Tuning a nanobody against a DUF4031 protein

The target is a DUF4031 domain-containing protein from Actinomycetes, possibly one domain of a longer chain.

Target sequence: MAVLIDPPSWPGPGGLLWSHLVSDGCYEELHEFARRLGVPERAFDRDHYDVPETVYGRAVLLGAEPVSSRELVRRLRAAGLRRPKFRSPAGQPPRFPAGRPPRSSGG

Starting nanobody: QVQLQESGGGLVQAGGSLRLSCAASGNIVSNLVVGWYRQAPGKEREFVAGIWEDVTNYADSVKGRFTISRDNAKNTVYLQMNSLKPEDTAVYYCAAVYPDSTNIYWGQGTQVTVSS

Computed backbone of the complex, before any changes:
Amino acid sequence: MAVLIDPPSWPGPGGLLWSHLVSDGCYEELHEFARRLGVPERAFDRDHYDVPETVYGRAVLLGAEPVSSRELVRRLRAAGLRRPKFRSPAGQPPRFPAGRPPRSSGG
Amino acid sequence: QVQLQESGGGLVQAGGSLRLSCAASGNIVSNLVVGWYRQAPGKEREFVAGIWEDVTNYADSVKGRFTISRDNAKNTVYLQMNSLKPEDTAVYYCAAVYPDSTNIYWGQGTQVTVSS
């Protein structure tokens, strides 16, 4: 089981490039690793953490495996941990209702 | 501009111990994230252990046998390797990064050979 990180390539908040941090084992492993990084649990989004490039080097040196984004998604799917926003389960009719209201973030 | 020098590698029998040292210059080790990696012949380089402030992490294959530590007075990070096995045979690399950077500095490596 491993925690995986892709290169910081997504433009995001703070004018920084961002990476995805995932586990190919279980979410508990991912949450523990994020805690070791000092990344708050509120940064978790369904199946990954979004981490800025300023976290990338310490993530790698604390044990995250650098992989391409394609490989990251492949391993996440192979572990059965992928949670896309709008995918229906295989072999079942779509379950999601018409559009979700926009999230009120409280902020 | 961090420079790293590993030492302490060598030949040891299975069940033995070694302590690797990673001496840093150009910055204070307590300001860095420091890790150990290893690469066996024909294999990809793999994570062994890392330390940042008071946080440590270990590869599953070395937990309970290896301990990473830091000596700020000597500006050095150590890897204490106990209960060594032949599968621990590899070149061990020290690496460091500033906590807010993507640029990793690598040492030259030190050979560890564990005979059965």
């Amino acid at each position: 089981m491993a925690v995986l990180i892709d290169p910081p390539s997504w433009p995001g908040p703070g004018g920084l490039l961002w990476s995805h941090l995932v586990s190919d084992g279980c979410y508990e492993e991912l949450h523990e690793f994020a805690r070791r990084l000092g990344v708050p649990e509120r940064a978790f989004d369904r199946d990954h953490y979004d981490v800025p490039e300023t976290v990338y080097g310490r993530a790698v040196l604390l044990g995250a495996e650098p992989v391409s984004s394609r490989e990251l998604v492949r391993r996440l799917r192979a572990a059965g941990l992928r949670r896309p926003k709008f995918r229906s389960p295989a072999g079942q009719p779509p379950r999601f209702p018409a559009g979700r209201p926009p999230r009120s973030s409280g902020g | 501009q961090v420079q790293l020098q590993e030492s302490g590698g060598g030949l040891v029998q299975a069940g033995g111990s070694l302590r690797l040292s990673c001496a840093a210059s150009g910055n204070i080790v307590s300001n860095l994230v420091v890790g150990w990696y290893r690469q066996a012949p024909g294999k990809e380089r793999e994570f062994v252990a890392g330390i940042w402030e008071d946080v440590t992490n270990y590869a599953d294959s070395v937990k309970g046998r290896f301990t990473i530590s830091r000596d700020n007075a000597k500006n050095t990070v150590y890897l204490q390797m106990n209960s060594l096995k032949p599968e621990d045979t590899a070149v061990y690399y020290c690496a460091a990064v500033y906590p807010d950077s993507t640029n990793i500095y690598w040492g030259q490596g030190t050979q560890v050979t564990v005979s059965s």

The nanobody sits against the target helix that runs from about Glu53 to Leu62, with both chains numbered sequentially rather than by an antibody scheme. Its CDR3 loop lies along that helix, while Val33 in CDR1 rests on target Arg58, Leu61 and Leu62. CDR2 reaches target Arg36 on a neighboring helix, and framework residues Tyr37 and Phe47 cover the stretch from target Val60 to Gly63.

All structures and binding effects here are computed, and only experiments could confirm them. Each design is compared with the baseline, the best design up to that point.

1. Val97→Lys changes a CDR3 residue that rests on target Gly57 and Leu61. The design comes out far behind in the prediction, and no reliable bound arrangement emerges. A long, charged side chain probably cannot be accommodated against this nonpolar part of the helix.

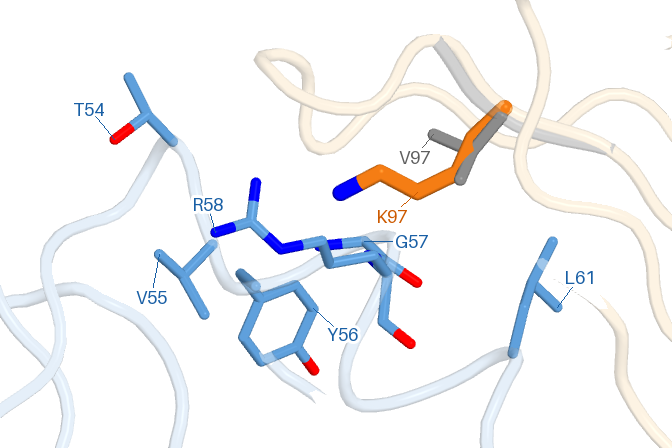
Val97→Lys laid onto the baseline pose near target Gly57, Arg58 and Leu61, with the old side chain gray, the new one orange and target residues blue. The close-ups each come from a single predicted structure, whose polar contacts are dashed; a bond that most other predictions lack is treated as absent in the text.

2. Asp54→Thr alters a CDR2 residue with no consistent target contact. The predicted effect is positive, and this becomes the baseline. Threonine makes no consistent contact either, so although a negative charge is gone, the contacts do not explain the gain.

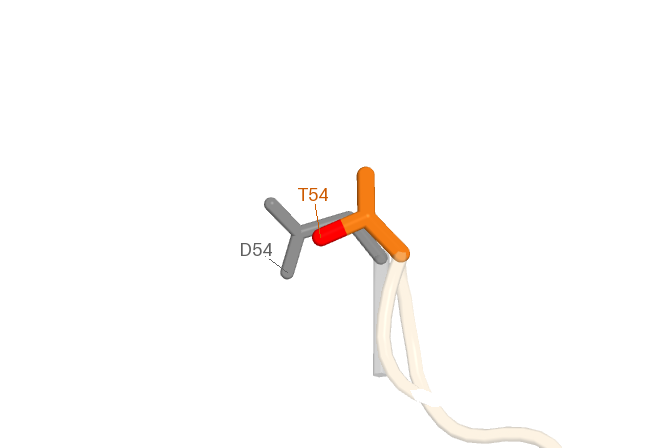
Asp54→Thr, with no target residue close enough to draw.

3. Val97→Ala shortens the side chain lying on target Gly57 and Leu61. The substitution is predicted to strengthen binding and is carried forward. Alanine keeps the Gly57 contact, though neither it nor binder Ala95 now reaches Leu61. Binder Ser101 and Thr102 gain hydrogen bonds to the backbone of target Thr54 and Glu53, respectively. The smaller residue may let CDR3 settle into a better fit along the helix.

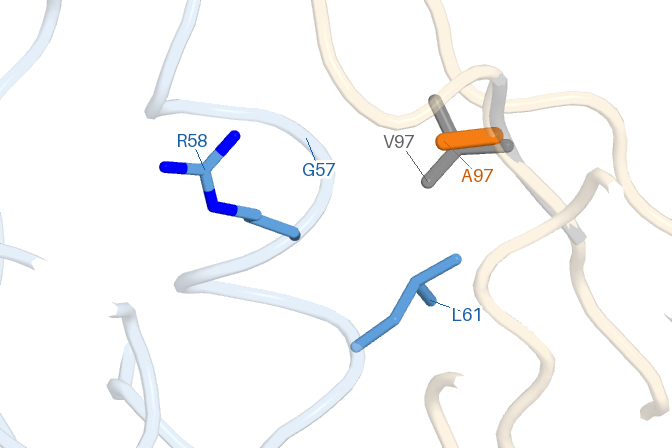
Val97→Ala beside target Gly57, Arg58 and Leu61.

4. Trp52→Asp/Tyr98→Phe changes two loops. In CDR2, Trp52 lies against target Leu37, Arg58 and Leu62, while Tyr98 in CDR3 has no lasting contact. The pair comes out ahead in the prediction, and both join the baseline. Asp52 forms a salt bridge with target Arg58, which gives up its bonds to binder Pro99 and Asp100. Binder Tyr37 and Phe47 gain hydrogen bonds to target Ala64 and Glu65, and binder Val55 reaches target Leu62. Phe98 still has no steady partner, making the new charge pair a plausible explanation, but neither substitution is tested alone.

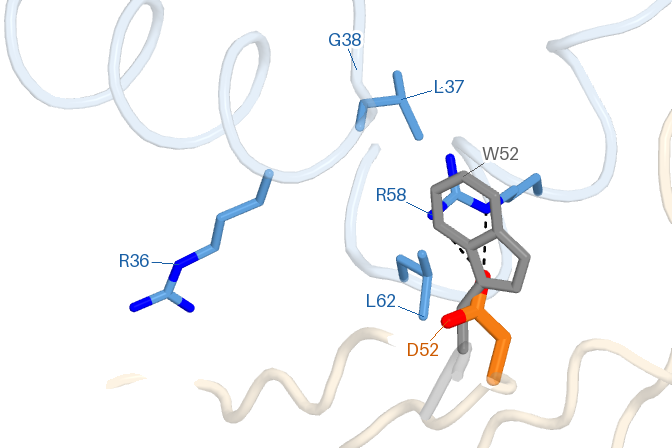
Trp52→Asp with target Leu37, Arg58 and Leu62.

5. Asn57→Glu replaces a CDR2 residue that hydrogen-bonds to target Arg36 and the backbone of target Leu62. It is computed to be strongly unfavorable. Glutamate touches both and forms a salt bridge with Arg36, but the bond to Leu62 disappears, as does the one from binder Phe47 to target Glu65. An amide can both donate and accept hydrogen bonds, whereas a carboxylate only accepts, and the charge pair apparently cannot make up the difference.

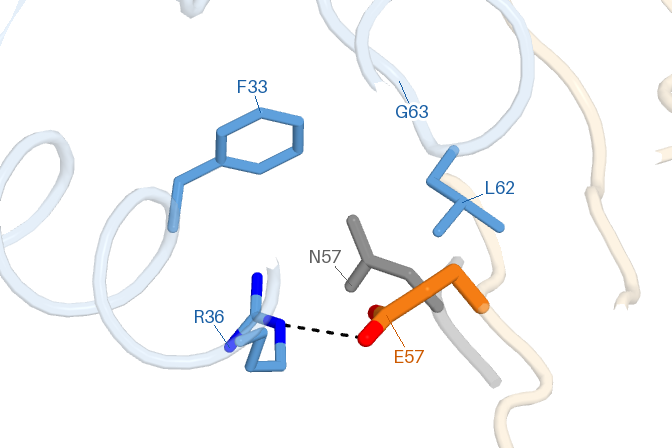
Asn57→Glu among target Phe33, Arg36, Leu62 and Gly63.

6. Asp100→Phe puts an aromatic ring at a CDR3 position that only grazes target Thr54. The predicted effect is negative. Phenylalanine makes the same marginal contact, so it may simply leave a hydrophobic group exposed where aspartate was comfortable in water.

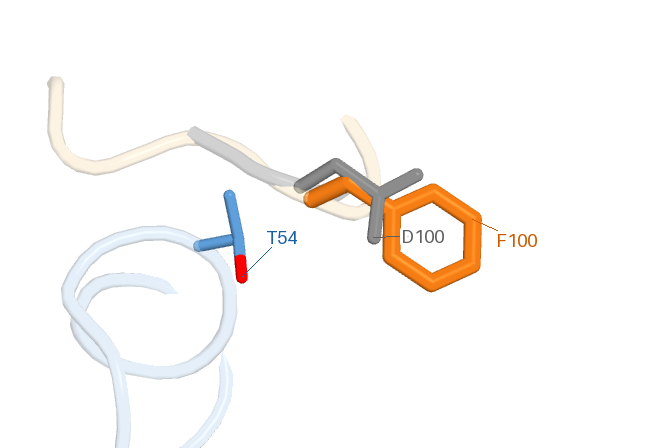
Asp100→Phe near target Thr54.

7. Gly50→Arg adds a side chain where CDR2 lightly brushes target Leu61 and Leu62. This is predicted to weaken binding greatly, and the nanobody can no longer be placed with confidence. There is probably too little room for arginine, and the leucines offer nothing to balance its charge.

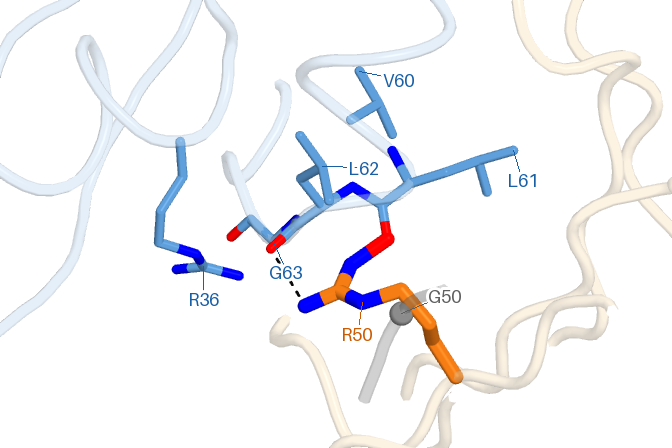
Gly50→Arg with target Arg36, Leu61 and Leu62.

8. Val55→Asn swaps a nonpolar CDR2 side chain, resting on target Arg36 and Leu62, for an amide. The design falls far behind in the prediction. Asparagine retains Arg36 but loses Leu62. Binder Asp52 now touches that leucine and drops its salt bridge to target Arg58, and binder Phe47 loses its bond to target Glu65. Valine's hydrophobic contact may help keep these other interactions aligned.

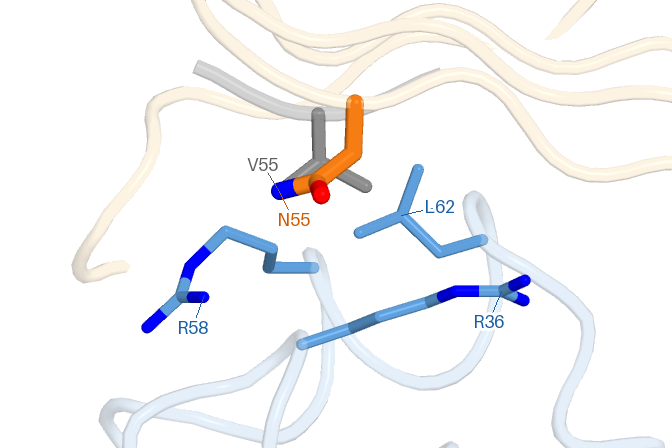
Binder Val55→Asn beside target Arg36, Arg58 and Leu62.

9. Ser101→Tyr enlarges a CDR3 residue whose backbone hydrogen-bonds to that of target Gly57. The predicted effect is strongly negative. That bond is lost, and tyrosine only skims target Glu53, Thr54 and Gly57. A backbone bond can still depend on the side chain: here the ring probably keeps the loop from approaching the helix closely.

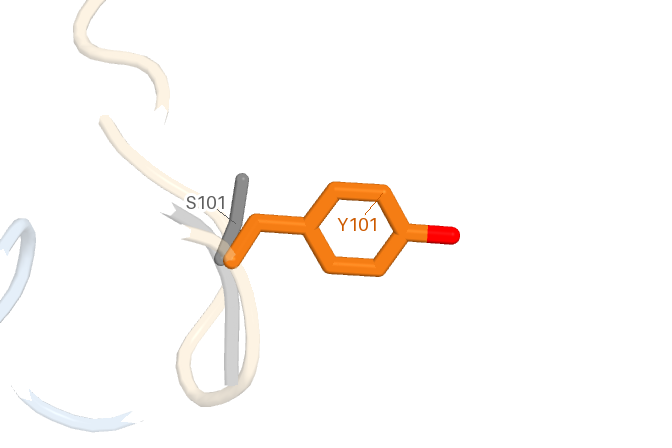
A close-up of Ser101→Tyr, with no target residue drawn.

10. Gly50→Asp introduces a short acidic side chain at the glycine that just reaches target Leu61 and Leu62. It is computed to be highly unfavorable, with no dependable model of the complex. Since both charge signs fare badly here, crowding or the cost of burying a polar group seems the likely cause.

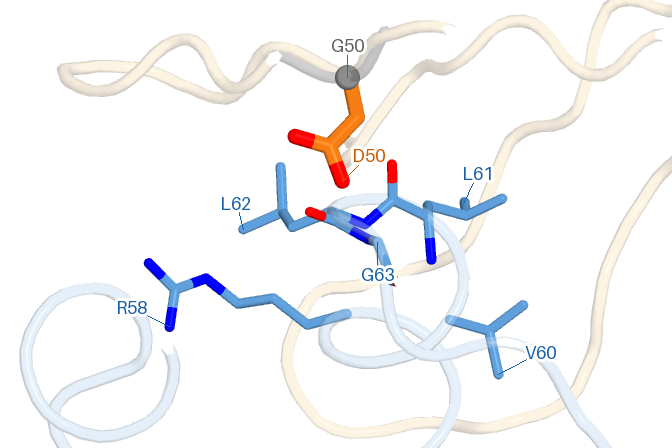
Gly50→Asp laid onto the baseline pose near target Arg58, Leu61 and Leu62.

11. Ile104→Leu moves the branch point of a CDR3 side chain that sits on target Gly57 and Val60. The design comes out behind in the prediction. Leucine keeps both contacts and adds target Leu61, so lost contacts do not account for the result. Isoleucine's shape may just fit this surface better.

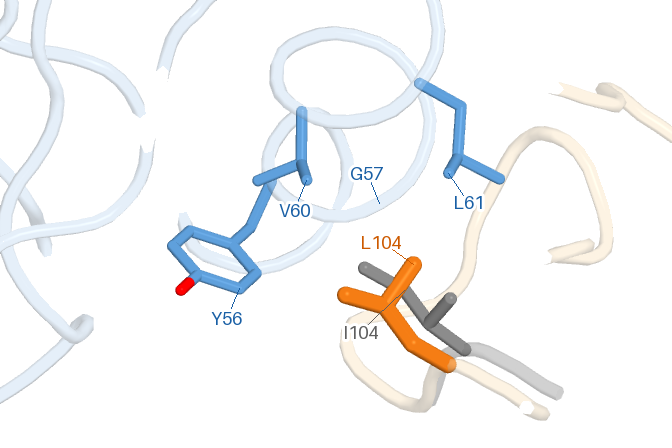
Ile104→Leu against target Tyr56, Gly57, Val60 and Leu61.

12. Gly50→Ser places a small, neutral side chain where glycine makes glancing contact with target Leu61 and Leu62. Binding is predicted to weaken sharply, and the nanobody's placement becomes uncertain. Charge therefore cannot be the whole problem at this position. The site may have room only for glycine, or depend on its backbone flexibility.

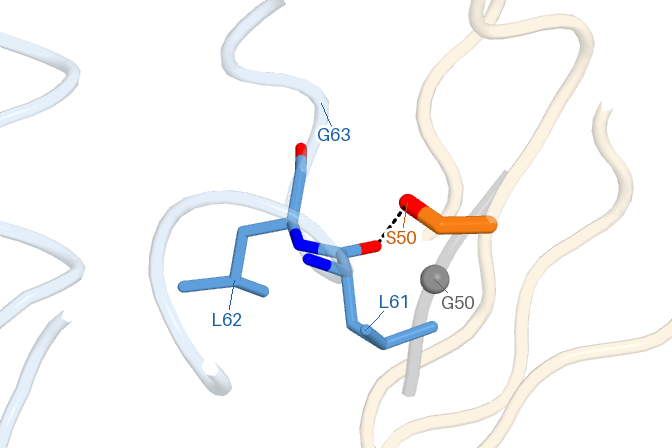
Gly50→Ser next to target Leu61, Leu62 and Gly63.

13. Ile104→Asp brings a carboxylate to the position covering target Gly57 and Val60. The predicted effect is large and negative, and no convincing binding geometry is found. Aspartate would have to shed water against a nonpolar surface, which could explain why it costs more than leucine does.

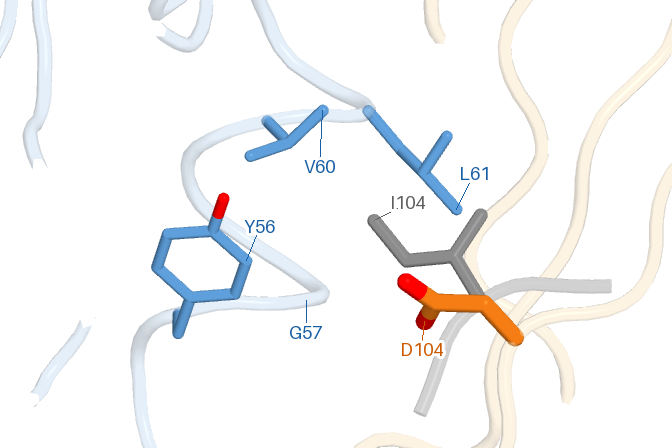
Ile104→Asp laid onto the baseline pose beside target Tyr56, Gly57, Val60 and Leu61.

14. Ala97→Val/Pro99→Ser restores the original valine where alanine touches target Gly57, and replaces a CDR3 proline that now has no regular contact. Together they come out far behind in the prediction. Valine touches target Gly57, Arg58 and Leu61, while Ser99 finds no steady partner. The framework hydrogen bonds to target Ala64 and Glu65 disappear. Extra bulk at binder position 97 may shift the nanobody, consistent with design 3, but losing proline's rigidity could also contribute.

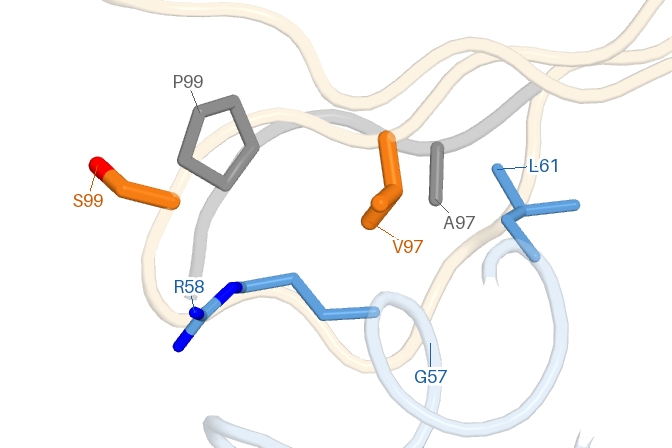
Ala97→Val/Pro99→Ser with target Gly57, Arg58 and Leu61.

15. Asn57→Trp exchanges the amide linking target Arg36 and the Leu62 backbone for an indole ring. The substitution is computed to be very unfavorable. The modelled complex is too uncertain to assign contacts, but tryptophan is probably too large for the site and unable to reproduce asparagine's bonding geometry.

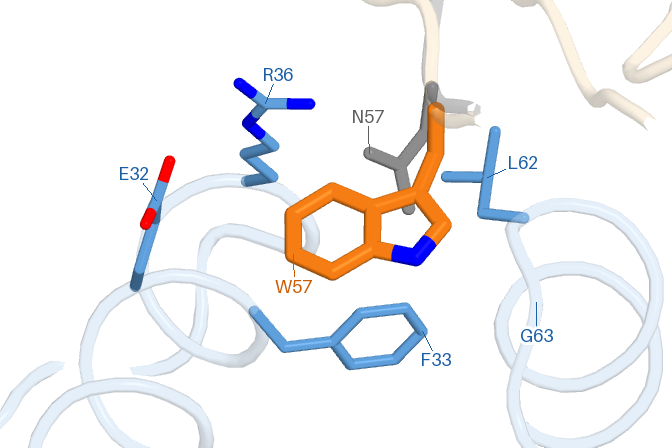
Asn57→Trp near target Glu32, Phe33, Arg36 and Leu62.

16. Asn57→Tyr/Ala97→Leu enlarges both the asparagine bonded to target Arg36 and Leu62 and the alanine resting on target Gly57. The combination is predicted to weaken binding substantially and yields no trustworthy placement. Other designs suggest that both positions resist added bulk, though their contributions cannot be separated here.

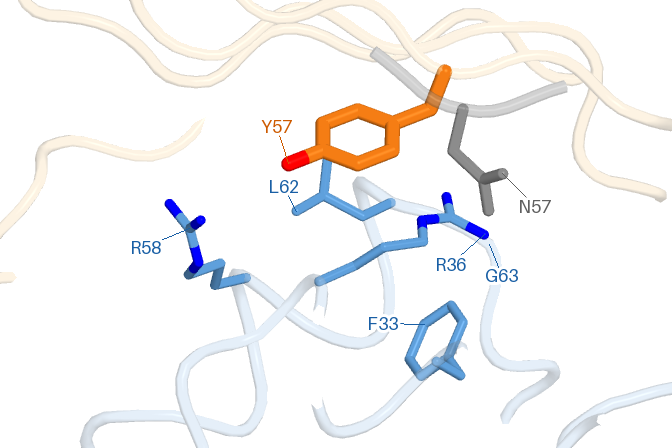
Asn57→Tyr with target Phe33, Arg36, Arg58 and Leu62.

17. Asn57→Gly removes the side chain that bonds to target Arg36 and the Leu62 backbone. In the prediction, this design lands far behind the baseline. Glycine makes neither bond and scarcely reaches Arg36, and binder Phe47 loses its hydrogen bond to target Glu65. Since glycine adds no bulk, the result suggests that asparagine's bonds matter in their own right.

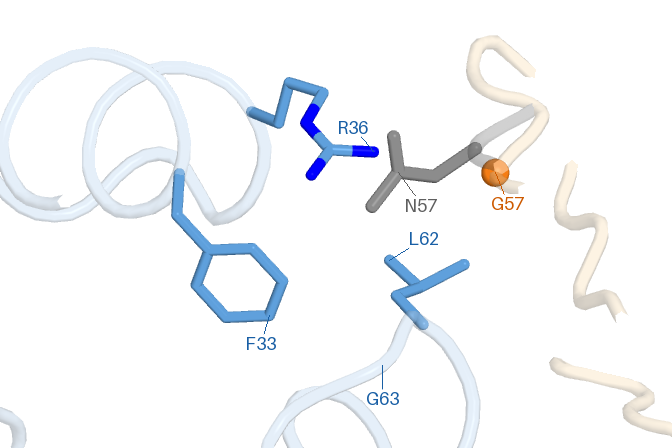
Binder Asn57→Gly beside target Phe33, Arg36, Leu62 and Gly63.

18. Asn57→Phe sets a nonpolar ring in place of the amide bonded to target Arg36 and Leu62. The predicted effect is strongly negative. Phenylalanine lies against both residues without hydrogen-bonding to either. The framework bonds to target Ala64 and Glu65 are lost, and binder Glu44 ends up near the like-charged Glu65. Nonpolar contact seems a poor replacement for precisely placed polar bonds.

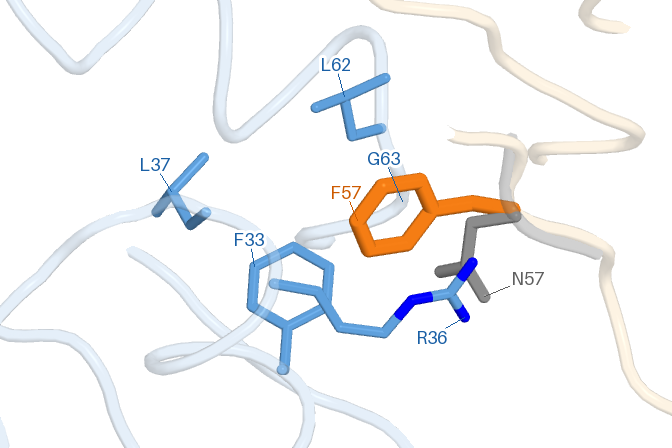
Asn57→Phe among target Phe33, Arg36, Leu37 and Leu62.

The best design overall is design 4, which carries Trp52→Asp/Asp54→Thr/Val97→Ala/Tyr98→Phe. It comes out far ahead of the starting nanobody in the prediction, and its interface is modelled with confidence.

Final sequence: QVQLQESGGGLVQAGGSLRLSCAASGNIVSNLVVGWYRQAPGKEREFVAGIDETVTNYADSVKGRFTISRDNAKNTVYLQMNSLKPEDTAVYYCAAAFPDSTNIYWGQGTQVTVSS

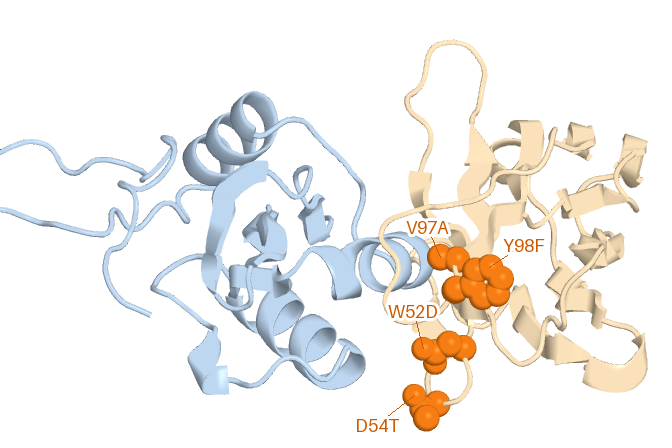
The whole final complex, with the target pale blue, the binder pale orange and the side chains that differ from the start as orange spheres.

Against this target, the predictions favor a close fit to the helix, with hydrophobic contacts surrounded by well-placed hydrogen bonds. Binder Val33, Phe47, Val55 and Ile104 cover the nonpolar patch around target Val60, Leu61 and Leu62. Valine is preferred to asparagine at binder position 55, and isoleucine to leucine or especially aspartate at 104. Where the binder approaches the helix closely, small residues are favored: Gly50, Ala97 and Ser101.

Among the polar contacts, the clearest predicted preference is for binder Asn57, which bridges target Arg36 and the Leu62 backbone and outperforms every replacement tried. Binder Asp52 supplies an acidic partner for target Arg58, although its benefit is seen only together with Phe98. Binder Tyr37, Phe47, Ser101 and Thr102 add hydrogen bonds along the helix and the loop after it, and the bond from Phe47 to target Glu65 repeatedly vanishes in designs that fall far behind.

The predictions argue against adding bulk at the small positions, putting charged or polar groups on the nonpolar patch, and trading the hydrogen bonds of binder Asn57 for a salt bridge or an aromatic ring.